# A nanobody against a plasmid stabilization protein

Our target was a plasmid stabilization system protein from Methylococcaceae. The site lay mostly along its helices and a neighboring strand, where hydrophobic side chains sat among charged ones.

The target sequence was: MKFYFHPQAREELEQAIQFYKSQQAGLEKRFLEAVDDAITRVCRNPLIYRKIDESARKCRLLHFPYAVIFRLASEQIEIVAIMHIRRQPDYWKNRK

The starting nanobody was: QVQLQESGGGLVQAGGSLRLSCAASGRTDNIRGMGWYRQAPGKERELVATIMLIDFTLYADSVRGRFTIARDNAKNTVYLQMNSLNPEDTAVYYCNAVARGARPGSSIDYWGQGTQVTVSS

Here is the predicted structure of the unmutated complex.
């Protein structure tokens, strides 16, 4: 199944990558691999992830304190957020 | 189970350009990203550039603006365009592929044999 990033989700990904790069060389690549893994799992079996509101679902990253927030839209996956798990759980809700 | 074949290395004068290619074969359906590392004599291998299936790229700071990574998914091939080369870019360049491992969330790195890039002053 195809996917696309909401612009604000892409900004969050880029910000998280810069954060991990500042923490340790190579950690940003491991984080990016974890994001890719989560998106791959979502695109293969999106419906196994329970809804967290009327339309959005959540997939946790392995090894990092982030989750992919996504919606099914017209047979595509919209990546709504790359969310740190300690943020307010619905800050992304108004992202179109 | 993934084989990587590099090409395009060689000798070039400072200020010149080279384009490296790496073709993946074997179990390529599990590949999540491809990229390039380099190792100069007496130094540790370092990341140069990587591109993931989510179409996100990473570059080492030392090559930003000079090197460009691109991927041809139909051919399972990644390219590294290297411009404005300087002697400090001299190294063996290794293709890397990151594939899904046997367990969920695990990864396996595959490596090519390396191709020498030499930049003369």
């Amino acid at each position: 199944m195809k996917f696309y990033f909401h612009p604000q989700a892409r900004e969050e990904l880029e910000q998280a990558i810069q954060f991990y790069k500042s923490q340790q060389a190579g950690l940003e690549k491991r984080f990016l691999e974890a994001v890719d893994d989560a998106i791959t799992r979502v695109c293969r079996n999106p419906l196994i992830y329970r809804k967290i509101d009327e339309s959005a679902r959540k997939c946790r990253l392995l090894h990092f304190p982030y989750a992919v927030i996504f919606r099914l839209a017209s047979e595509q996956i919209e990546i709504v957020a790359i969310m740190h798990i300690r943020r307010q759980p619905d800050y992304w809700k108004n992202r179109k | 189970q993934v084989q990587l074949q590099e090409s395009g290395g060689g000798l070039v004068q400072a200020g010149g350009s080279l384009r490296l290619s790496c073709a993946a074969s074997g179990r390529t359906d599990n590949i999540r990203g491809m990229g390039w590392y380099r190792q100069a004599p007496g130094k540790e291998r370092e990341l140069v550039a990587t591109i993931m299936l989510i179409d996100f790229t990473l570059y080492a700071d030392s090559v930003r603006g000079r090197f460009t990574i691109a991927r041809d998914n139909a051919k399972n091939t990644v390219y590294l365009q290297m411009n404005s080369l300087n002697p400090e870019d001299t190294a063996v360049y290794y293709c890397n592929a990151v594939a899904r491992g046997a367990r969920p969330g695990s990864s396996i790195d595959y490596w090519g044999q390396g191709t020498q890039v030499t930049v003369s002053s």

I'll number residues sequentially along each chain, not by an antibody scheme. Every mutation was in the binder. All the structures and binding effects came from computation, not from measurement.

## CDR2 and CDR3 against the helices

The first variant combined M52F in CDR2 with V98L in CDR3. M52 had rested against the target's L32, E33 and D36, and V98 against E33. With both mutations introduced, predicted binding became neither tighter nor weaker. F52 lost D36 and L98 kept E33, so the extra bulk apparently bought nothing.

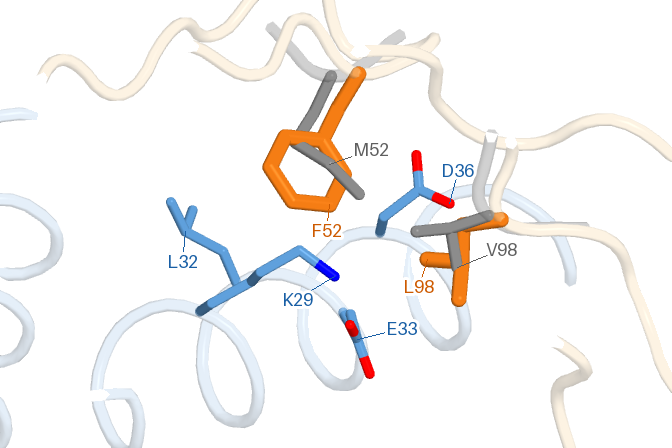
M52F and V98L, with old side chains gray, new ones orange, and target K29, L32, E33 and D36 blue. In every panel, a dashed line is a polar contact in that particular model; only those that persist from model to model count as bonds in the text.

L58F replaced a CDR2 leucine lying against the target's I17, K29 and L32. According to the prediction, it made the binder worse at holding the target. No reliable pose emerged, so I can only suggest that the rigid ring fitted poorly.

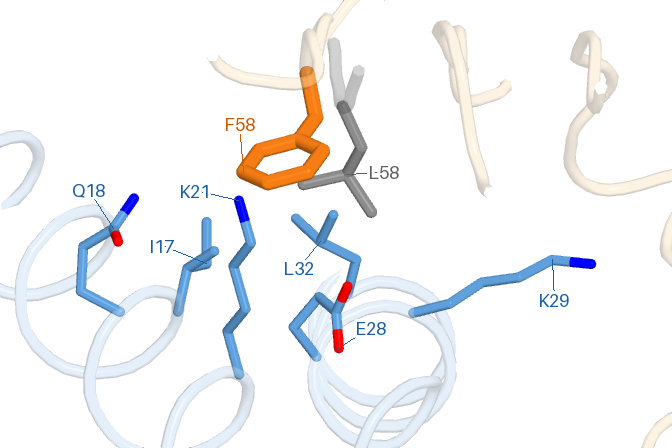
L58F near target I17, K21, E28, K29 and L32.

In CDR3, N96H and G105Q changed an asparagine hydrogen-bonded to the target's K29 and a glycine grazing its D37 and L62. This variant was predicted to bind less avidly than the running best. Its placement was uncertain, and either a disturbed hydrogen bond or lost glycine flexibility could have been responsible.

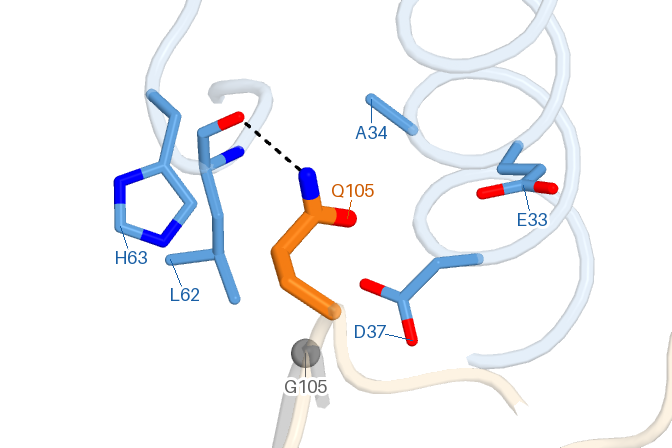
G105Q near target E33, D37 and L62.

Next came L53N with L58D. L53 had only brushed the target's D36, while L58 had touched I17, K29 and L32. Once these were introduced, modelled binding was about unchanged. The pose shifted: N53 grazed target F3 and D36, and D58 formed a salt bridge with target K21, though near the like-charged E28. Binder R100 also paired with target D36, so new polar contacts may have offset lost packing.

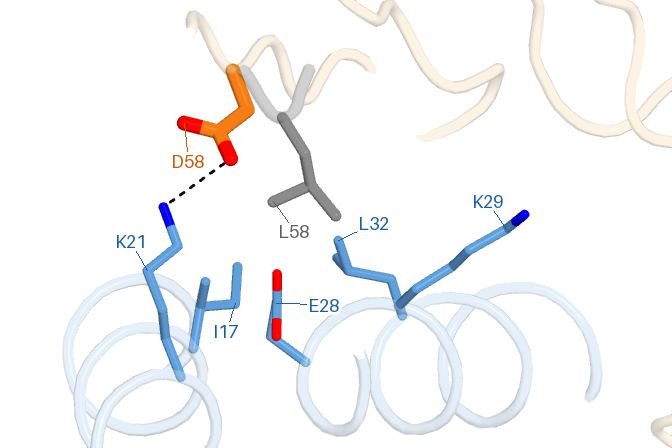
L58D near target I17, K21, E28, K29 and L32.

F56L and N96S replaced a ring spanning the target's L13, E14, I17 and L32, and the asparagine bonded to its K29. The prediction left the binder no better or worse at holding on. S96 made no lasting contact, but L56 settled against target F5, L32 and V35, perhaps a compensating hydrophobic seat.

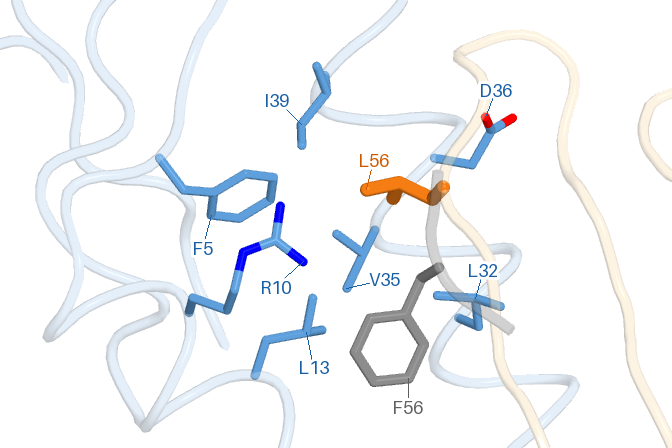
F56L near target F5, L13, L32 and V35.

I54Y and F56D changed that same ring and an isoleucine lying against the target's F3, D36 and I39. The variant was expected to bind far less avidly than the running best, still the starting design. It could not be placed with confidence. Crowding by tyrosine and burial of aspartate's charge were both plausible causes.

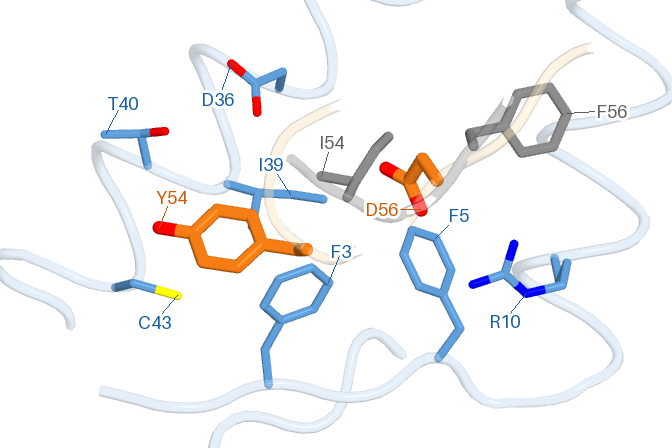
I54Y and F56D near target F3, F5, R10, D36 and I39.

## Around the target's K29, L32 and D36

T57A in CDR2 and A99S in CDR3 altered residues with no stable hold on the target. Once they were introduced, the nanobody became a tighter predicted binder, and this became the running best. Neither new residue made steady contact, but binder M52 gained target K29, and binder L53 gained a backbone hydrogen bond to target D36. One or both mutations may have adjusted how the loops sat.

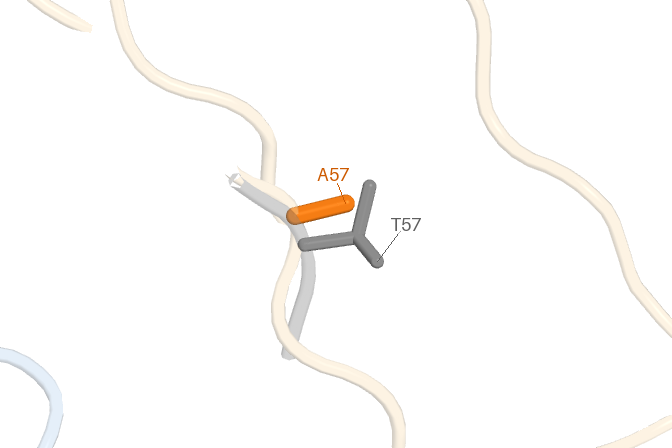
T57A, with no target residue close enough to be drawn.

On that background came L58F and V98K. L58 had touched the target's I17, E28, K29 and L32, and V98 its E33. According to the prediction, the pair weakened the binder's hold. F58 kept only K29 and L32, and K98 found no steady partner. The binder's framework residues Y37 and D61 lost their bonds to target K29 and K21, suggesting a wider disturbance of the fit.

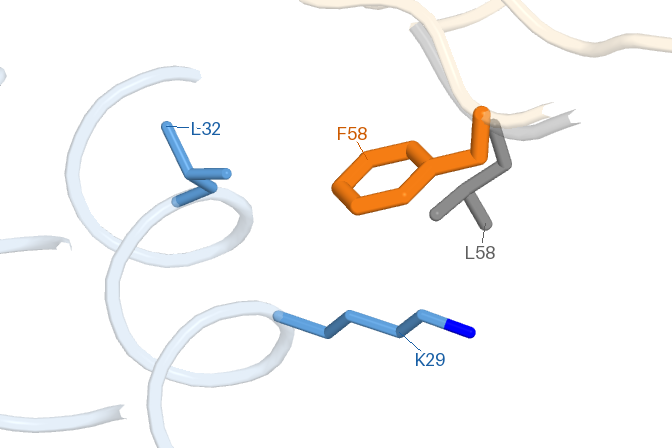
L58F near target K29 and L32, with the old binder laid onto the new pose.

M52F then appeared alone, replacing a methionine that now reached the target's K29, L32, E33 and D36. This variant was predicted to bind less avidly than the running best. F52 lost D36, as did the backbone hydrogen bond from binder L53. Flexible methionine probably suited this arrangement better, although the ring had been tolerated earlier alongside V98L.

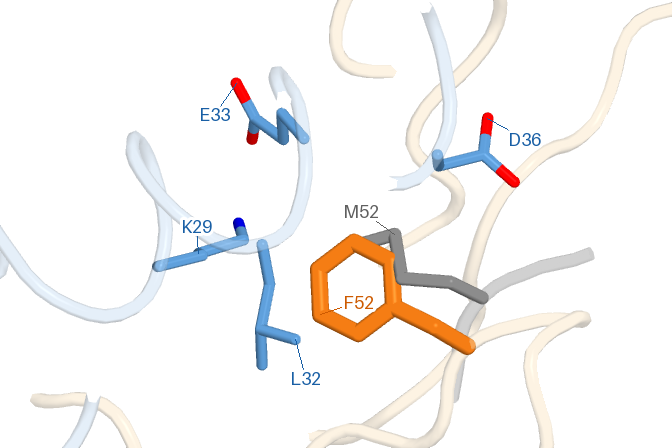
M52F near target K29, L32, E33 and D36.

L53G and I54L changed neighbors that both made backbone hydrogen bonds to the target's D36, with I54 also resting on F3, D36 and I39. With these in place, the nanobody became a weaker binder in the model. L54 kept F3 and I39, G53 merely skimmed D36, and both hydrogen bonds disappeared. Glycine's freedom or leucine's different branching may have unsettled the backbone.

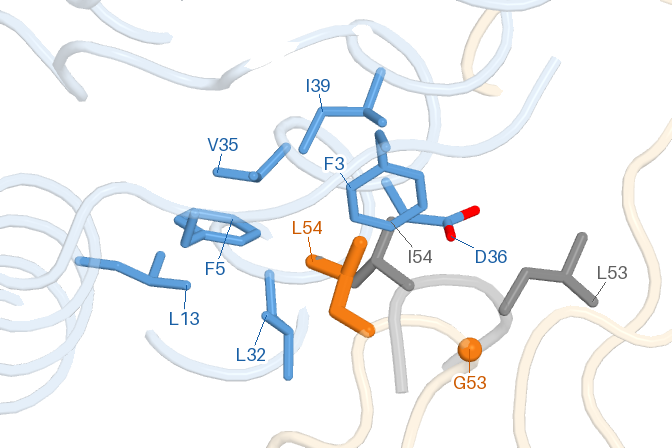
L53G and I54L near target F3, F5, D36 and I39.

R32K in CDR1 came with N96S. Binder R32 had leaned on the target's E33, hydrogen-bonded to its backbone and formed a salt bridge with D37; binder N96 had bonded to target K29. The prediction made this binder far worse at holding the target. K32 only grazed target D36, S96 had no steady partner, and binder D109 lost its salt bridge to K29. Lysine keeps the charge but lacks arginine's broad hydrogen-bonding head. That may have mattered, since N96S was tolerated earlier, but R32K was never tested alone.

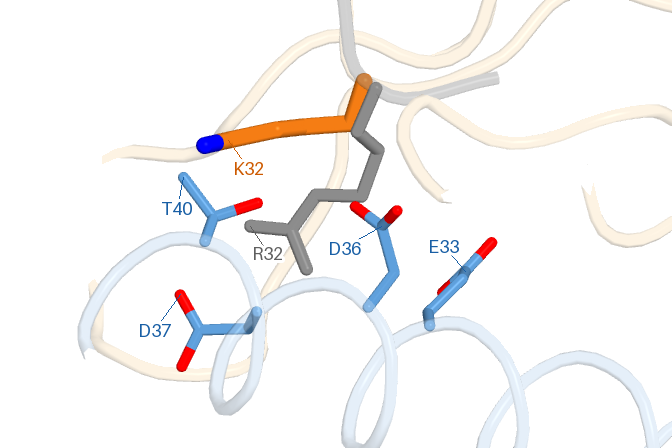
R32K near target E33, D36, D37 and T40.

M52L and L53Y replaced the methionine spanning the target's K29, L32, E33 and D36, and the leucine whose backbone bonded to D36. The variant was expected to bind less avidly than the running best. L52 retained only L32, while Y53 traded the hydrogen bond for contact with target F3. That aromatic contact apparently could not repay the losses along the helix.

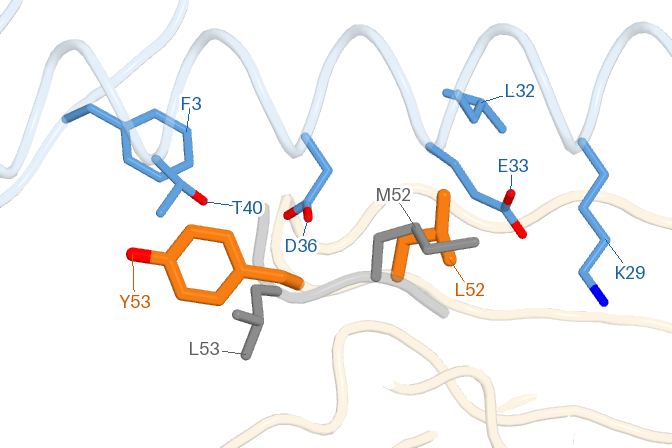
M52L and L53Y near target F3, K29, L32, E33 and D36.

## The hydrophobic patch and its charged rim

F56L, now alone, removed a ring touching the target's R10, L13, E14, I17 and L32. Once it was introduced, predicted binding became weaker. L56 reached only L13 and L32. It did not find target F5 and V35 as it had earlier, which may explain why the smaller side chain carried a cost this time.

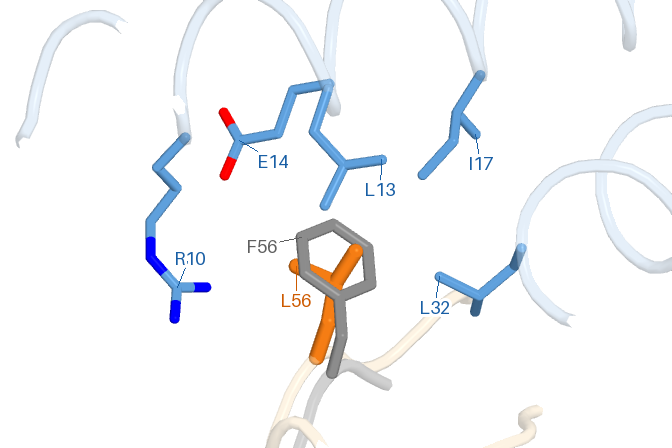
F56L near target R10, L13, E14, I17 and L32.

D109G removed a CDR3 aspartate that formed salt bridges with the target's K29 and R30. According to the prediction, the binder held the target less well. G109 made no lasting contact, and binder M52 and V98 lost their packing on target K29 and E33, respectively. The charge pairing had probably helped seat the surrounding interface.

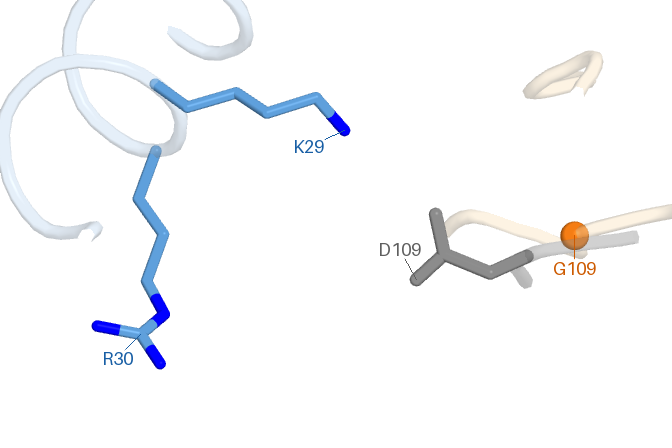
D109G near target K29 and R30.

I54A shortened the isoleucine that lay against the target's F3, D36 and I39 and made a backbone hydrogen bond to D36. This variant was predicted to bind far more avidly than the running best, and took its place. A54 itself had no steady contact, and binder M52 and L53 lost their earlier interactions with D36. However, binder R32 gained packing and a salt bridge with D36, and binder L53 settled onto target F3. I would infer that isoleucine, despite its contacts, had obstructed a better arrangement of its neighbors.

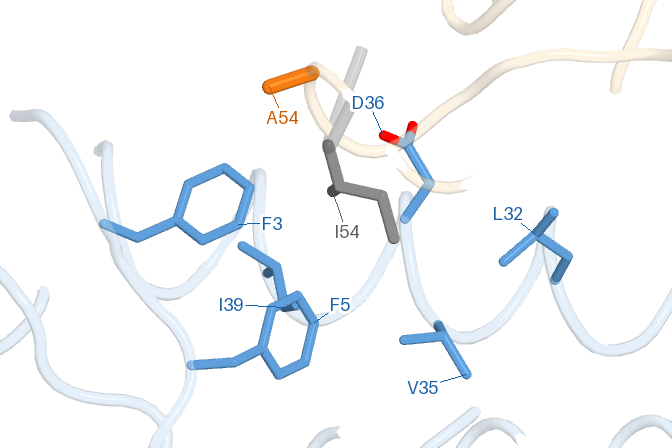
I54A near target F3, F5, D36 and I39.

With A54 carried forward, N30S and L58I changed a CDR1 asparagine without steady contacts and the leucine touching the target's I17, E28, K29 and L32. Once both were introduced, modelled binding became tighter, giving a new running best. S30 remained unengaged and I58 kept just I17 and E28, but binder D55 gained a backbone hydrogen bond to target R10, and binder F56 packed against that arginine. CDR2 may have settled more favorably, although neither mutation could be credited alone.

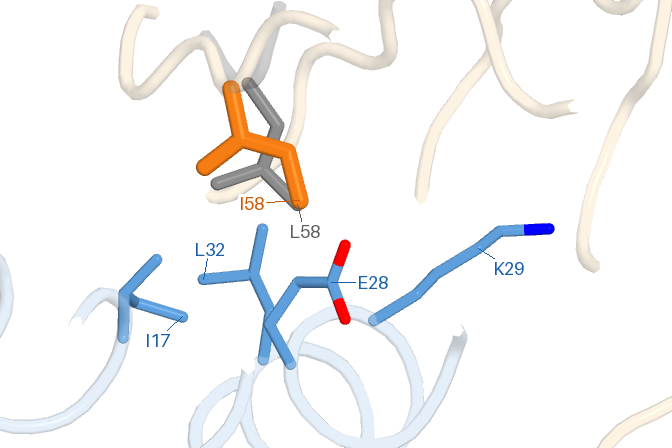
L58I near target I17, E28, K29 and L32.

I58E and R100D replaced the isoleucine on the target's I17 and E28, and a CDR3 arginine that paired with target D36 and hydrogen-bonded to T40, near the like-charged R44. According to the prediction, the binder became far worse at holding the target. No dependable pose emerged. Repulsion from target E28 or D36 was plausible, though aspartate had been tolerated at binder position 58 alongside L53N.

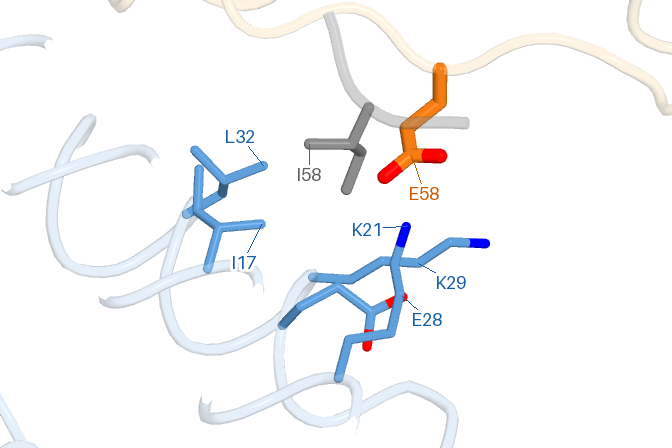
I58E near target I17, K21, E28, K29 and L32.

L53I and I58G changed a leucine now nestled among the target's F3, F5, L32, V35 and D36, and the isoleucine on its I17 and E28. The variant was expected to bind far less avidly than the running best. Without a trustworthy pose, contacts could not explain this; altered branching at 53 or the missing side chain at 58 might have spoiled the packing.

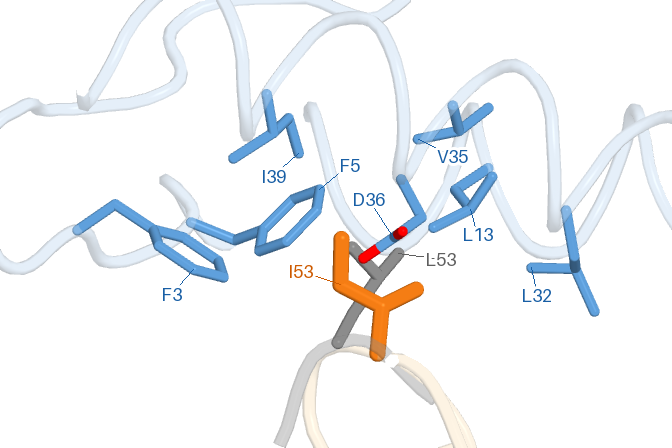
L53I near target F3, F5, L32, V35 and D36.

## The whole interface

The best design overall carried N30S, I54A, T57A, L58I and A99S. It was predicted to bind far better than the start, with a confidently modelled interface.

Its sequence was: QVQLQESGGGLVQAGGSLRLSCAASGRTDSIRGMGWYRQAPGKERELVATIMLADFAIYADSVRGRFTIARDNAKNTVYLQMNSLNPEDTAVYYCNAVSRGARPGSSIDYWGQGTQVTVSS

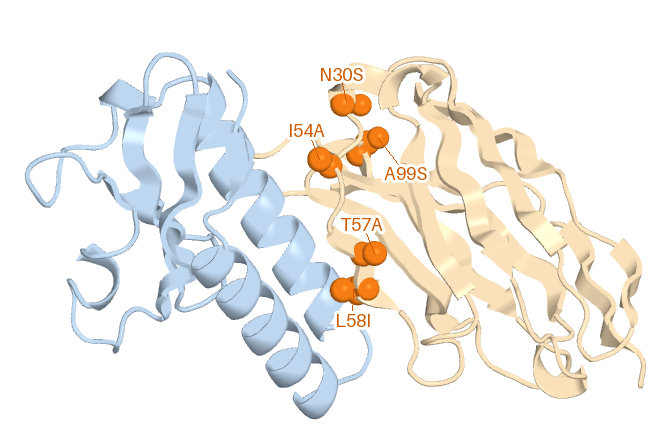
The final complex, with the target pale blue, the binder pale orange, and side chains that differ from the start as orange spheres.

So what did this target want? The predictions favored a hydrophobic CDR2: flexible methionine at 52 across target K29, L32 and E33, leucine at 53 against F3, F5 and V35, phenylalanine at 56 over L13 and I17, and isoleucine at 58 beside I17. The clearest isolated gain came from a small alanine at 54.

Around that core, they favored complementary polar groups. Binder R32 and R100 met the target's acidic D36, with R32 also reaching D37. Binder Y37, N96 and D109 held target K29, while binder D55 and D61 paired with target R10 and K21.

They argued against aromatic rings at binder positions 52 and 58, shrinking F56, and removing the acid at 109. Less directly, because those mutations came in pairs, they also discouraged replacing R32 or R100, putting a bulky ring at 54, or placing glycine at 53 or 58.